# Substitutions in an antibody Fv against a RelE/ParE family toxin

A surface rich in charged side chains and exposed loops poses a chemical problem: each polar group that a binder covers loses water and needs another partner. The target here, a type II toxin-antitoxin system RelE/ParE family toxin from Pseudomonadota, presents such a surface.

Target sequence: MNLKPTKQALKAISKLDAKQYRQVVSAILALLSNPEPHDSQKLRGAPRGERRLDVGEYRVIYSFDDNSVEVLVVGKRNDGDVYSAWERSK

Starting Fv: VH: EVQLVQSGAEVKKPGESLKISCKGSGYTFTDYFIGWVRQMPGKGLEWMGIIYPDSSSTRYSPSFQGQVTISADKSITTAYLQWSSLKASDTAMYYCARTDRYINSDALDLWGQGTLVTVSS VL: DIVMTQTPLSSPVTLGQPASISCRSSQSLDKYEAIPSLSWLQQRPGQPPRLLIYELSKRFSGVPDRFSGSGAGTDFTLKISRVEAEDVGVYYCMQTLHPPFTFGGGTKVEIK

The two are predicted to dock like this:
Amino acid sequence: MNLKPTKQALKAISKLDAKQYRQVVSAILALLSNPEPHDSQKLRGAPRGERRLDVGEYRVIYSFDDNSVEVLVVGKRNDGDVYSAWERSK
Amino acid sequence: EVQLVQSGAEVKKPGESLKISCKGSGYTFTDYFIGWVRQMPGKGLEWMGIIYPDSSSTRYSPSFQGQVTISADKSITTAYLQWSSLKASDTAMYYCARTDRYINSDALDLWGQGTLVTVSS
Amino acid sequence: DIVMTQTPLSSPVTLGQPASISCRSSQSLDKYEAIPSLSWLQQRPGQPPRLLIYELSKRFSGVPDRFSGSGAGTDFTLKISRVEAEDVGVYYCMQTLHPPFTFGGGTKVEIK
Repeated sequence: MNLKPTKQALKAISKLDAKQYRQVVSAILALLSNPEPHDSQKLRGAPRGERRLDVGEYRVIYSFDDNSVEVLVVGKRNDGDVYSAWERSK
Repeated sequence: EVQLVQSGAEVKKPGESLKISCKGSGYTFTDYFIGWVRQMPGKGLEWMGIIYPDSSSTRYSPSFQGQVTISADKSITTAYLQWSSLKASDTAMYYCARTDRYINSDALDLWGQGTLVTVSS
Repeated sequence: DIVMTQTPLSSPVTLGQPASISCRSSQSLDKYEAIPSLSWLQQRPGQPPRLLIYELSKRFSGVPDRFSGSGAGTDFTLKISRVEAEDVGVYYCMQTLHPPFTFGGGTKVEIK
């Protein structure tokens, strides 16, 4: 199963401090084994069945199919920009 | 027992500083956000802001930005709300409440008992 | 900011009768989230608030099944199927979709 982060997602991850980087990247890698953990939820208006996963103060928007997990957006969950960034990436 | 315990009631004069506390116990403090909520006498609830104690990252309501400071010390599982210069209009009940970082809704599932702050000349 | 409007402001109810509290948001709460980030709080006289309902309709631990939440879009309802004396207090809806998080103005439930 392949991991496909967007440029936005990679840039956001690169700015994390060491602890947050480990937590966020570990949660993303876990999606390769279980892309629908019970602490994720489906997003509305999601043409590819996009889901949200919260990791500490960060929110990850991703999609998946049988072969890959695509990480679309990473951002702070209380900042309000994550949903706007996701809208632009549709 | 899982609880948030706030510091005691305060009686202050305008212009004085104040720092009130909210101590979490019986749970993993760094797994939760701590929010602060104001209730003016006879009025409803107002969200003031939130802190993630593990990172000290804060977000304030625009109405409170620059008016208060929210902080935390995770080594003693305590969050703080502070004013540098109190006003009579700061007279209110102040609650801390936690938000589970794993719950998808940010619901405030545990509340402190409140700290009454009275500011009068 | 998302404005939350509650009606009625006061709901005097006979013991054992139903009560219904309405909350309306200025923006849709289910635009992005399949389950709206909408909660209901109860504040009994002289007490801190407590969580009743989260994620639109999920009862928090220890909350009696006479409390139920429902709604969609911008319109939400808390129902108490049979009001008991211990249900006296002020009820608040709260949105947590987008900061600043905001509360409704409150609805006072009282026994007439």

Binder residues carry H: or L: for the heavy or light chain, and target residues have no prefix. Numbering runs sequentially along each chain, without an antibody scheme. All structures and outcomes come from comparing predicted complexes, and none is measured.

Initially, the heavy chain covers Gly56, Glu57 and Arg77, while CDR-L1 meets Arg44, Arg52 and the helix bearing Tyr83. CDR-L3 lies against Asn78. Each trial modifies the working design, the best variant so far.

## Trial 1: L:Lys31Gly/L:Tyr32Phe

The L:Lys31Gly/L:Tyr32Phe variant is predicted to bind worse than the start. In CDR-L1, L:Lys31 only grazes the target, but L:Tyr32 packs against Tyr83, Trp86 and Glu87 and shares a backbone hydrogen bond with Arg44. The variant cannot be placed reliably. Glycine may loosen the loop, or the tyrosine hydroxyl may matter.

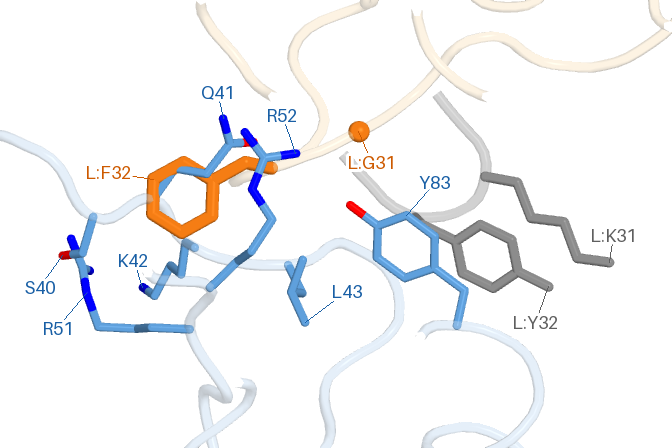
L:Lys31Gly/L:Tyr32Phe is overlaid on the earlier pose near Leu43, Arg52 and Tyr83, with old side chains gray, new ones orange and target residues blue. These views use one predicted model apiece and draw its polar contacts as dashes; the text follows the consensus of the predictions, so the two can differ.

## Trial 2: H:Arg59Met/L:Phe101Tyr

H:Arg59Met/L:Phe101Tyr comes out behind in the prediction. H:Arg59, in CDR-H2, forms a salt bridge with Asp79 and hydrogen bonds to the backbone of Asn78 and Asp79, whereas L:Phe101 in CDR-L3 merely brushes Asn78. Methionine cannot supply those polar bonds, a plausible cost, although the new arrangement is uncertain and either substitution could be responsible.

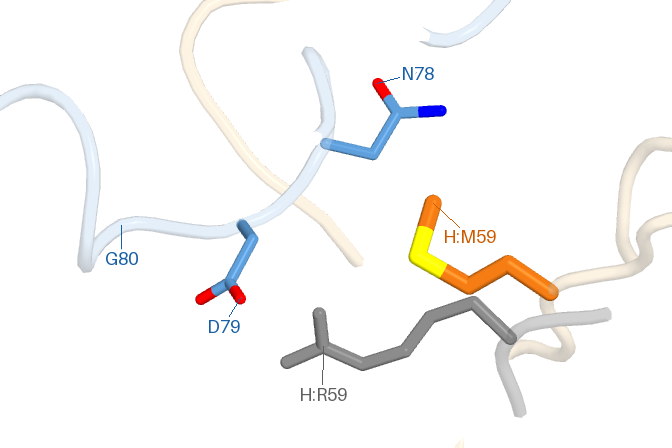
H:Arg59Met is shown beside Asn78, Asp79 and Gly80.

## Trial 3: H:Phe33Asp/L:Phe101Asn

The pair H:Phe33Asp/L:Phe101Asn is computed to be unfavorable. H:Phe33, in CDR-H1, rests against Gly56, Glu57 and Arg77. No dependable binding geometry emerges, but aspartate would remove that packing surface and might repel Glu57. Losing the light-chain ring near Asn78 may also contribute.

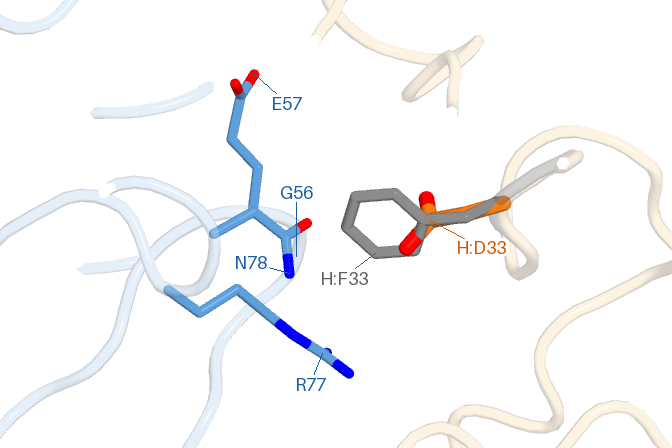
H:Phe33Asp is overlaid on the earlier pose beside Gly56, Glu57 and Arg77.

## Trial 4: L:Pro99Thr

With L:Pro99Thr, the Fv is predicted to bind far better and becomes the working design. Proline at this CDR-L3 position simply packs against Asn78. Threonine hydrogen bonds to the Asn78 backbone through both its main chain and its side chain, probably because it has the amide hydrogen and hydroxyl that proline lacks. Elsewhere, H:Arg59 gains a hydrogen bond to the Arg77 backbone, H:Asp106 one to Asn78, and L:Glu33 a salt bridge with the target's Arg59.

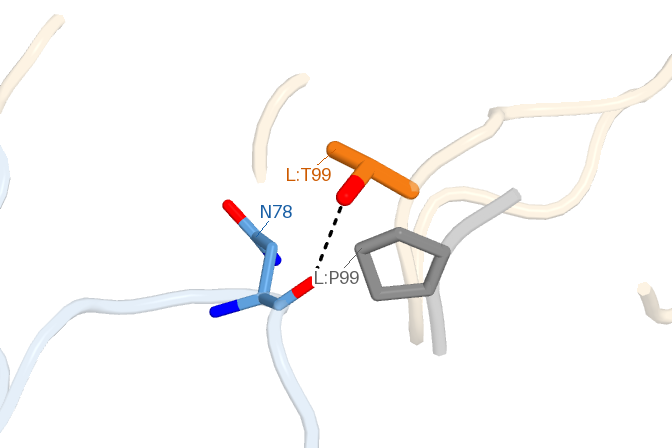
L:Pro99Thr is shown with Asn78.

## Trial 5: L:Asp30Ala

L:Asp30Ala is predicted to diminish binding greatly. The CDR-L1 aspartate holds Arg44 through packing, a salt bridge and a backbone hydrogen bond. Alanine keeps the backbone groups, yet the model finds no convincing placement, suggesting that the carboxylate helps anchor this loop.

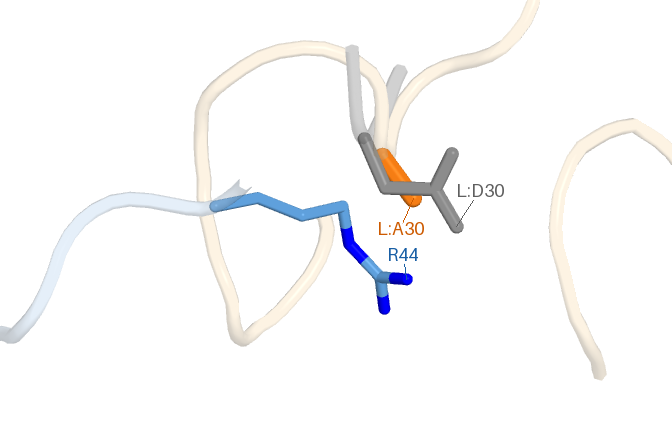
L:Asp30Ala is shown with Arg44.

## Trial 6: H:Asp54Gln/L:Tyr32Ile

The H:Asp54Gln/L:Tyr32Ile variant is much less likely to bind, by the model. H:Asp54 in CDR-H2 forms a salt bridge with Lys19 and a hydrogen bond with Gln23. Glutamine removes the charge, while branched isoleucine may fit the Tyr83 helix less well than the flat ring of L:Tyr32. The resulting pose is uncertain, and the two effects cannot be separated.

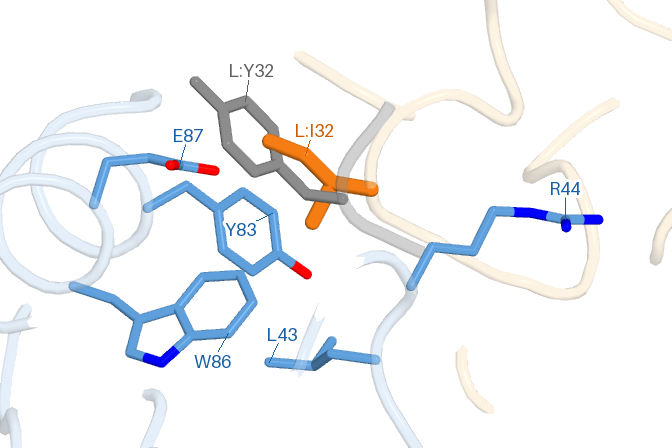
L:Tyr32Ile is shown among Arg44, Tyr83, Trp86 and Glu87.

## Trial 7: H:Phe33Met/H:Arg59Val

H:Phe33Met/H:Arg59Val comes out far behind in the prediction. Methionine keeps the packing against Arg77 but gives up Gly56 and Glu57. Valine makes no lasting contact where arginine bonds to the backbone of Arg77 and Asn78. Both losses may count.

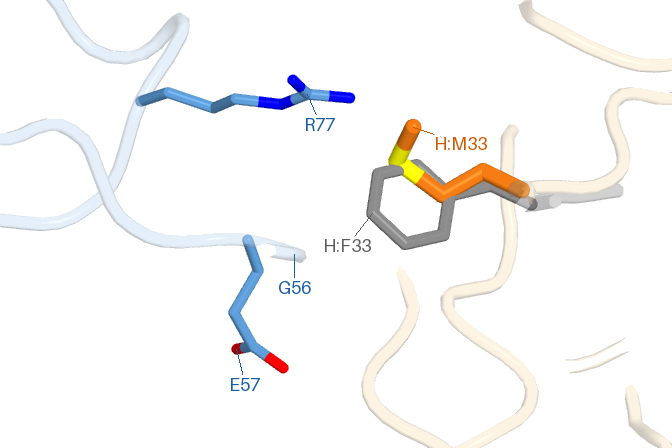
H:Phe33Met is shown with Gly56, Glu57 and Arg77.

## Trial 8: H:Arg59Asn

H:Arg59Asn alone is computed to be unfavorable. The bonds to the Arg77 and Asn78 backbone disappear, and a new hydrogen bond from H:Ser57 to Lys76 does not compensate. Polarity alone seems insufficient: asparagine, like methionine and valine, lacks arginine's combination of reach and hydrogen bond donors.

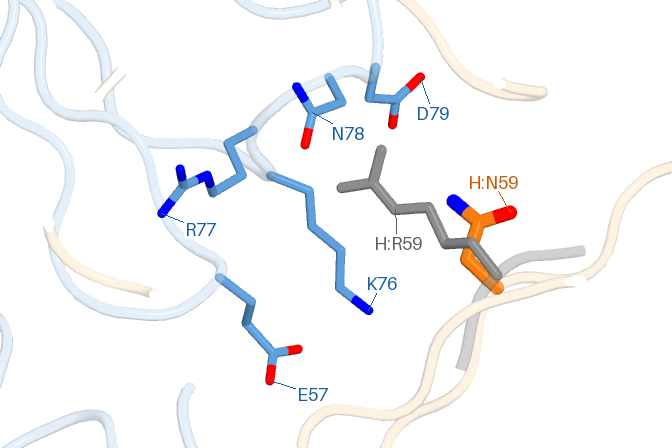
H:Arg59Asn is shown near Lys76, Arg77, Asn78 and Asp79.

## Trial 9: H:Tyr102Ser/L:Asp30Tyr

An Fv carrying H:Tyr102Ser/L:Asp30Tyr is predicted to bind far worse. H:Tyr102 in CDR-H3 only skims Asp39, Asp54 and Arg77, whereas L:Asp30 engages Arg44 closely. The new contacts cannot be assigned reliably. Loss of the carboxylate could suffice, as with alanine, although serine may add a cost.

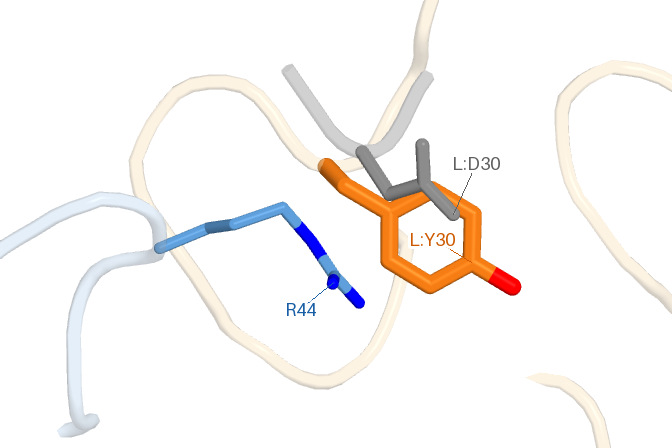
L:Asp30Tyr is overlaid on the earlier pose beside Arg44.

## Trial 10: L:Ala34Glu/L:His98Phe

L:Ala34Glu/L:His98Phe is predicted to boost binding, and both substitutions enter the working design. In CDR-L3, phenylalanine packs against Asn78, Gly80 and Tyr83, which histidine hardly reaches, although L:Glu33 loses its packing against Tyr83. The new CDR-L1 glutamate lies loosely near Lys42 and Arg44. Nonpolar packing, charge attraction or both could explain the gain.

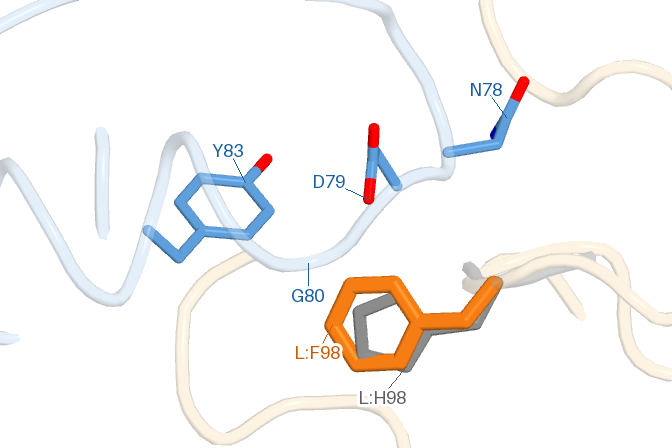
L:His98Phe is shown with Asn78, Asp79, Gly80 and Tyr83.

## Trial 11: H:Ile103Ser

H:Ile103Ser comes out ahead in the prediction and is carried forward. The CDR-H3 isoleucine has no stable target contact, whereas serine bonds to Arg77 through its backbone, and L:Phe98 gains packing against Asp79. Since the new bond uses the main chain, the smaller, polar side chain may act indirectly by letting the loop settle.

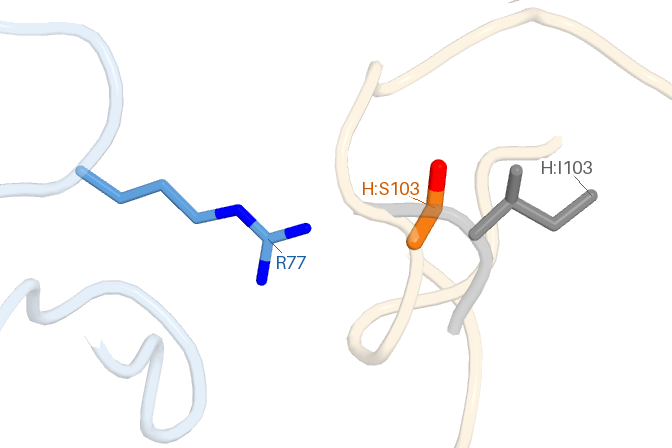
H:Ile103Ser is shown with Arg77.

## Trial 12: L:Asp30Ser/L:Phe98His

L:Asp30Ser/L:Phe98His is computed to be strongly unfavorable. It replaces the aspartate that packs and bonds with Arg44, along with the ring lying against Asp79, Gly80 and Tyr83. The model cannot position this variant with confidence. Earlier trials make both losses plausible causes, without apportioning them.

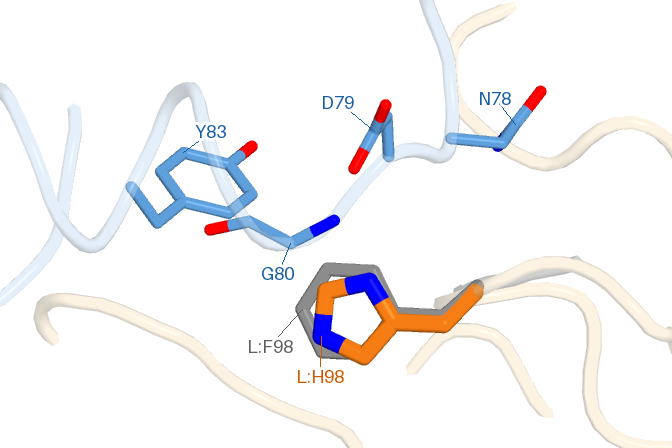
L:Phe98His is overlaid on the earlier pose near Asp79, Gly80 and Tyr83.

## Trial 13: H:Arg101Thr

H:Arg101Thr makes the Fv less likely to bind, by the model. Threonine preserves this CDR-H3 position's backbone bond to Arg77 and adds packing against Gly56, while H:Arg59 gains a bond to the Asn78 backbone. However, H:Ser103 loses its bond to Arg77, H:Asp54 its bond to Gln23, and L:Phe98 its packing against Asp79. H:Arg101 may therefore support the surrounding loops.

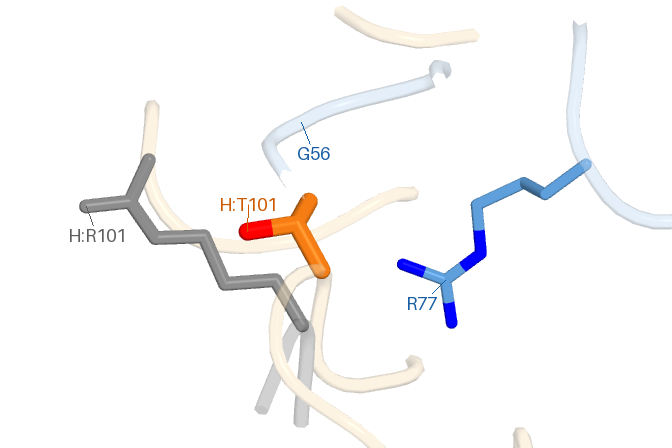
H:Arg101Thr is shown with Gly56 and Arg77.

## Trial 14: H:Asn104Tyr/L:Thr99Lys

H:Asn104Tyr/L:Thr99Lys is predicted to diminish binding. In CDR-H3, tyrosine trades a hydrogen bond to Gln41 for packing against Gln41 and Arg52. Lysine packs against Asn78 and shifts the side-chain hydrogen bond from that residue's backbone to Arg77's. Both positions keep their main-chain bonds. Meanwhile, H:Arg59 exchanges its Arg77 bond for a salt bridge with Asp79, and L:Phe98 stops packing against Asp79. The larger side chains may disturb a closely fitted polar network.

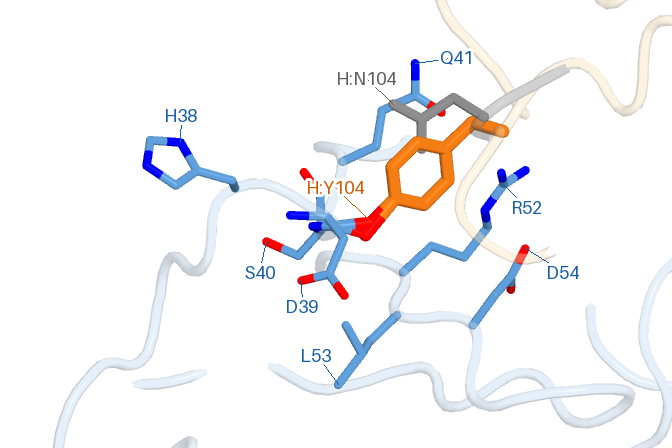
H:Asn104Tyr is shown near Asp39, Gln41, Arg52 and Asp54.

## Trial 15: L:Leu97Trp

The L:Leu97Trp variant is predicted to bind far worse. This CDR-L3 position retains its backbone hydrogen bond to Asn78, and L:Glu33 gains packing against Arg52. The contacts do not explain the large decline.

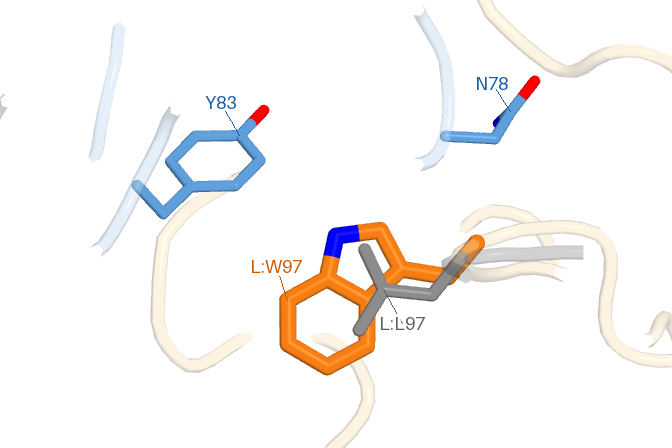
L:Leu97Trp is shown with Asn78 and Tyr83.

## The design with H:Ile103Ser/L:Ala34Glu/L:His98Phe/L:Pro99Thr

The best design of the series combines the substitutions from trials 4, 10 and 11. It is predicted to bind far better than the start, and its interface is modelled with confidence.

Final Fv: VH: EVQLVQSGAEVKKPGESLKISCKGSGYTFTDYFIGWVRQMPGKGLEWMGIIYPDSSSTRYSPSFQGQVTISADKSITTAYLQWSSLKASDTAMYYCARTDRYSNSDALDLWGQGTLVTVSS VL: DIVMTQTPLSSPVTLGQPASISCRSSQSLDKYEEIPSLSWLQQRPGQPPRLLIYELSKRFSGVPDRFSGSGAGTDFTLKISRVEAEDVGVYYCMQTLFTPFTFGGGTKVEIK

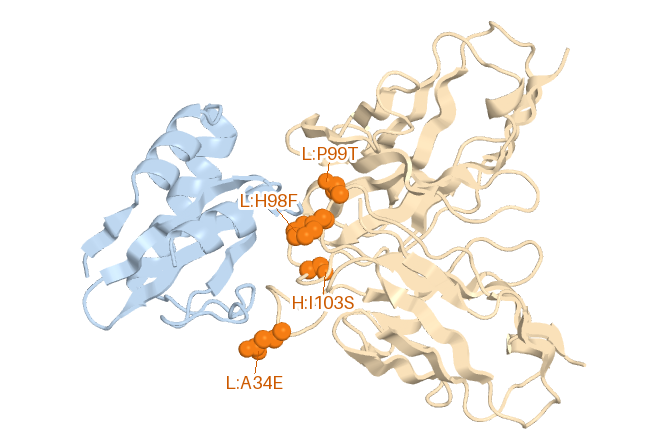
The whole final complex is shown with the target pale blue, the binder pale orange and side chains that differ from the start as orange spheres.

## What this target wants from a binder

The predictions favor a hydrogen bond network around Arg77 and Asn78, much of it involving backbone groups. Threonine suits L:99, a small polar residue suits H:103, and the long H:Arg59 reaches the target backbone. H:Asp106 engages both target residues, although it is never varied.

Around this center, the model favors acidic side chains facing basic ones, most clearly L:Asp30 at Arg44. H:Asp54 meets Lys19, L:Glu33 pairs with the target's Arg52 and Arg59, and L:Glu34 packs against Arg44 in the final complex. Aromatic rings appear to suit H:33 beside Glu57 and Arg77, and L:32 and L:98 beside Tyr83, though that evidence comes from paired substitutions.

The predictions argue against removing the L:30 carboxylate, shortening H:Arg59 or H:Arg101, and placing proline at L:99 or tryptophan at L:97. They also disfavor enlarging H:104 and L:99 together. An added local contact is best judged alongside what the rest of the modelled interface loses.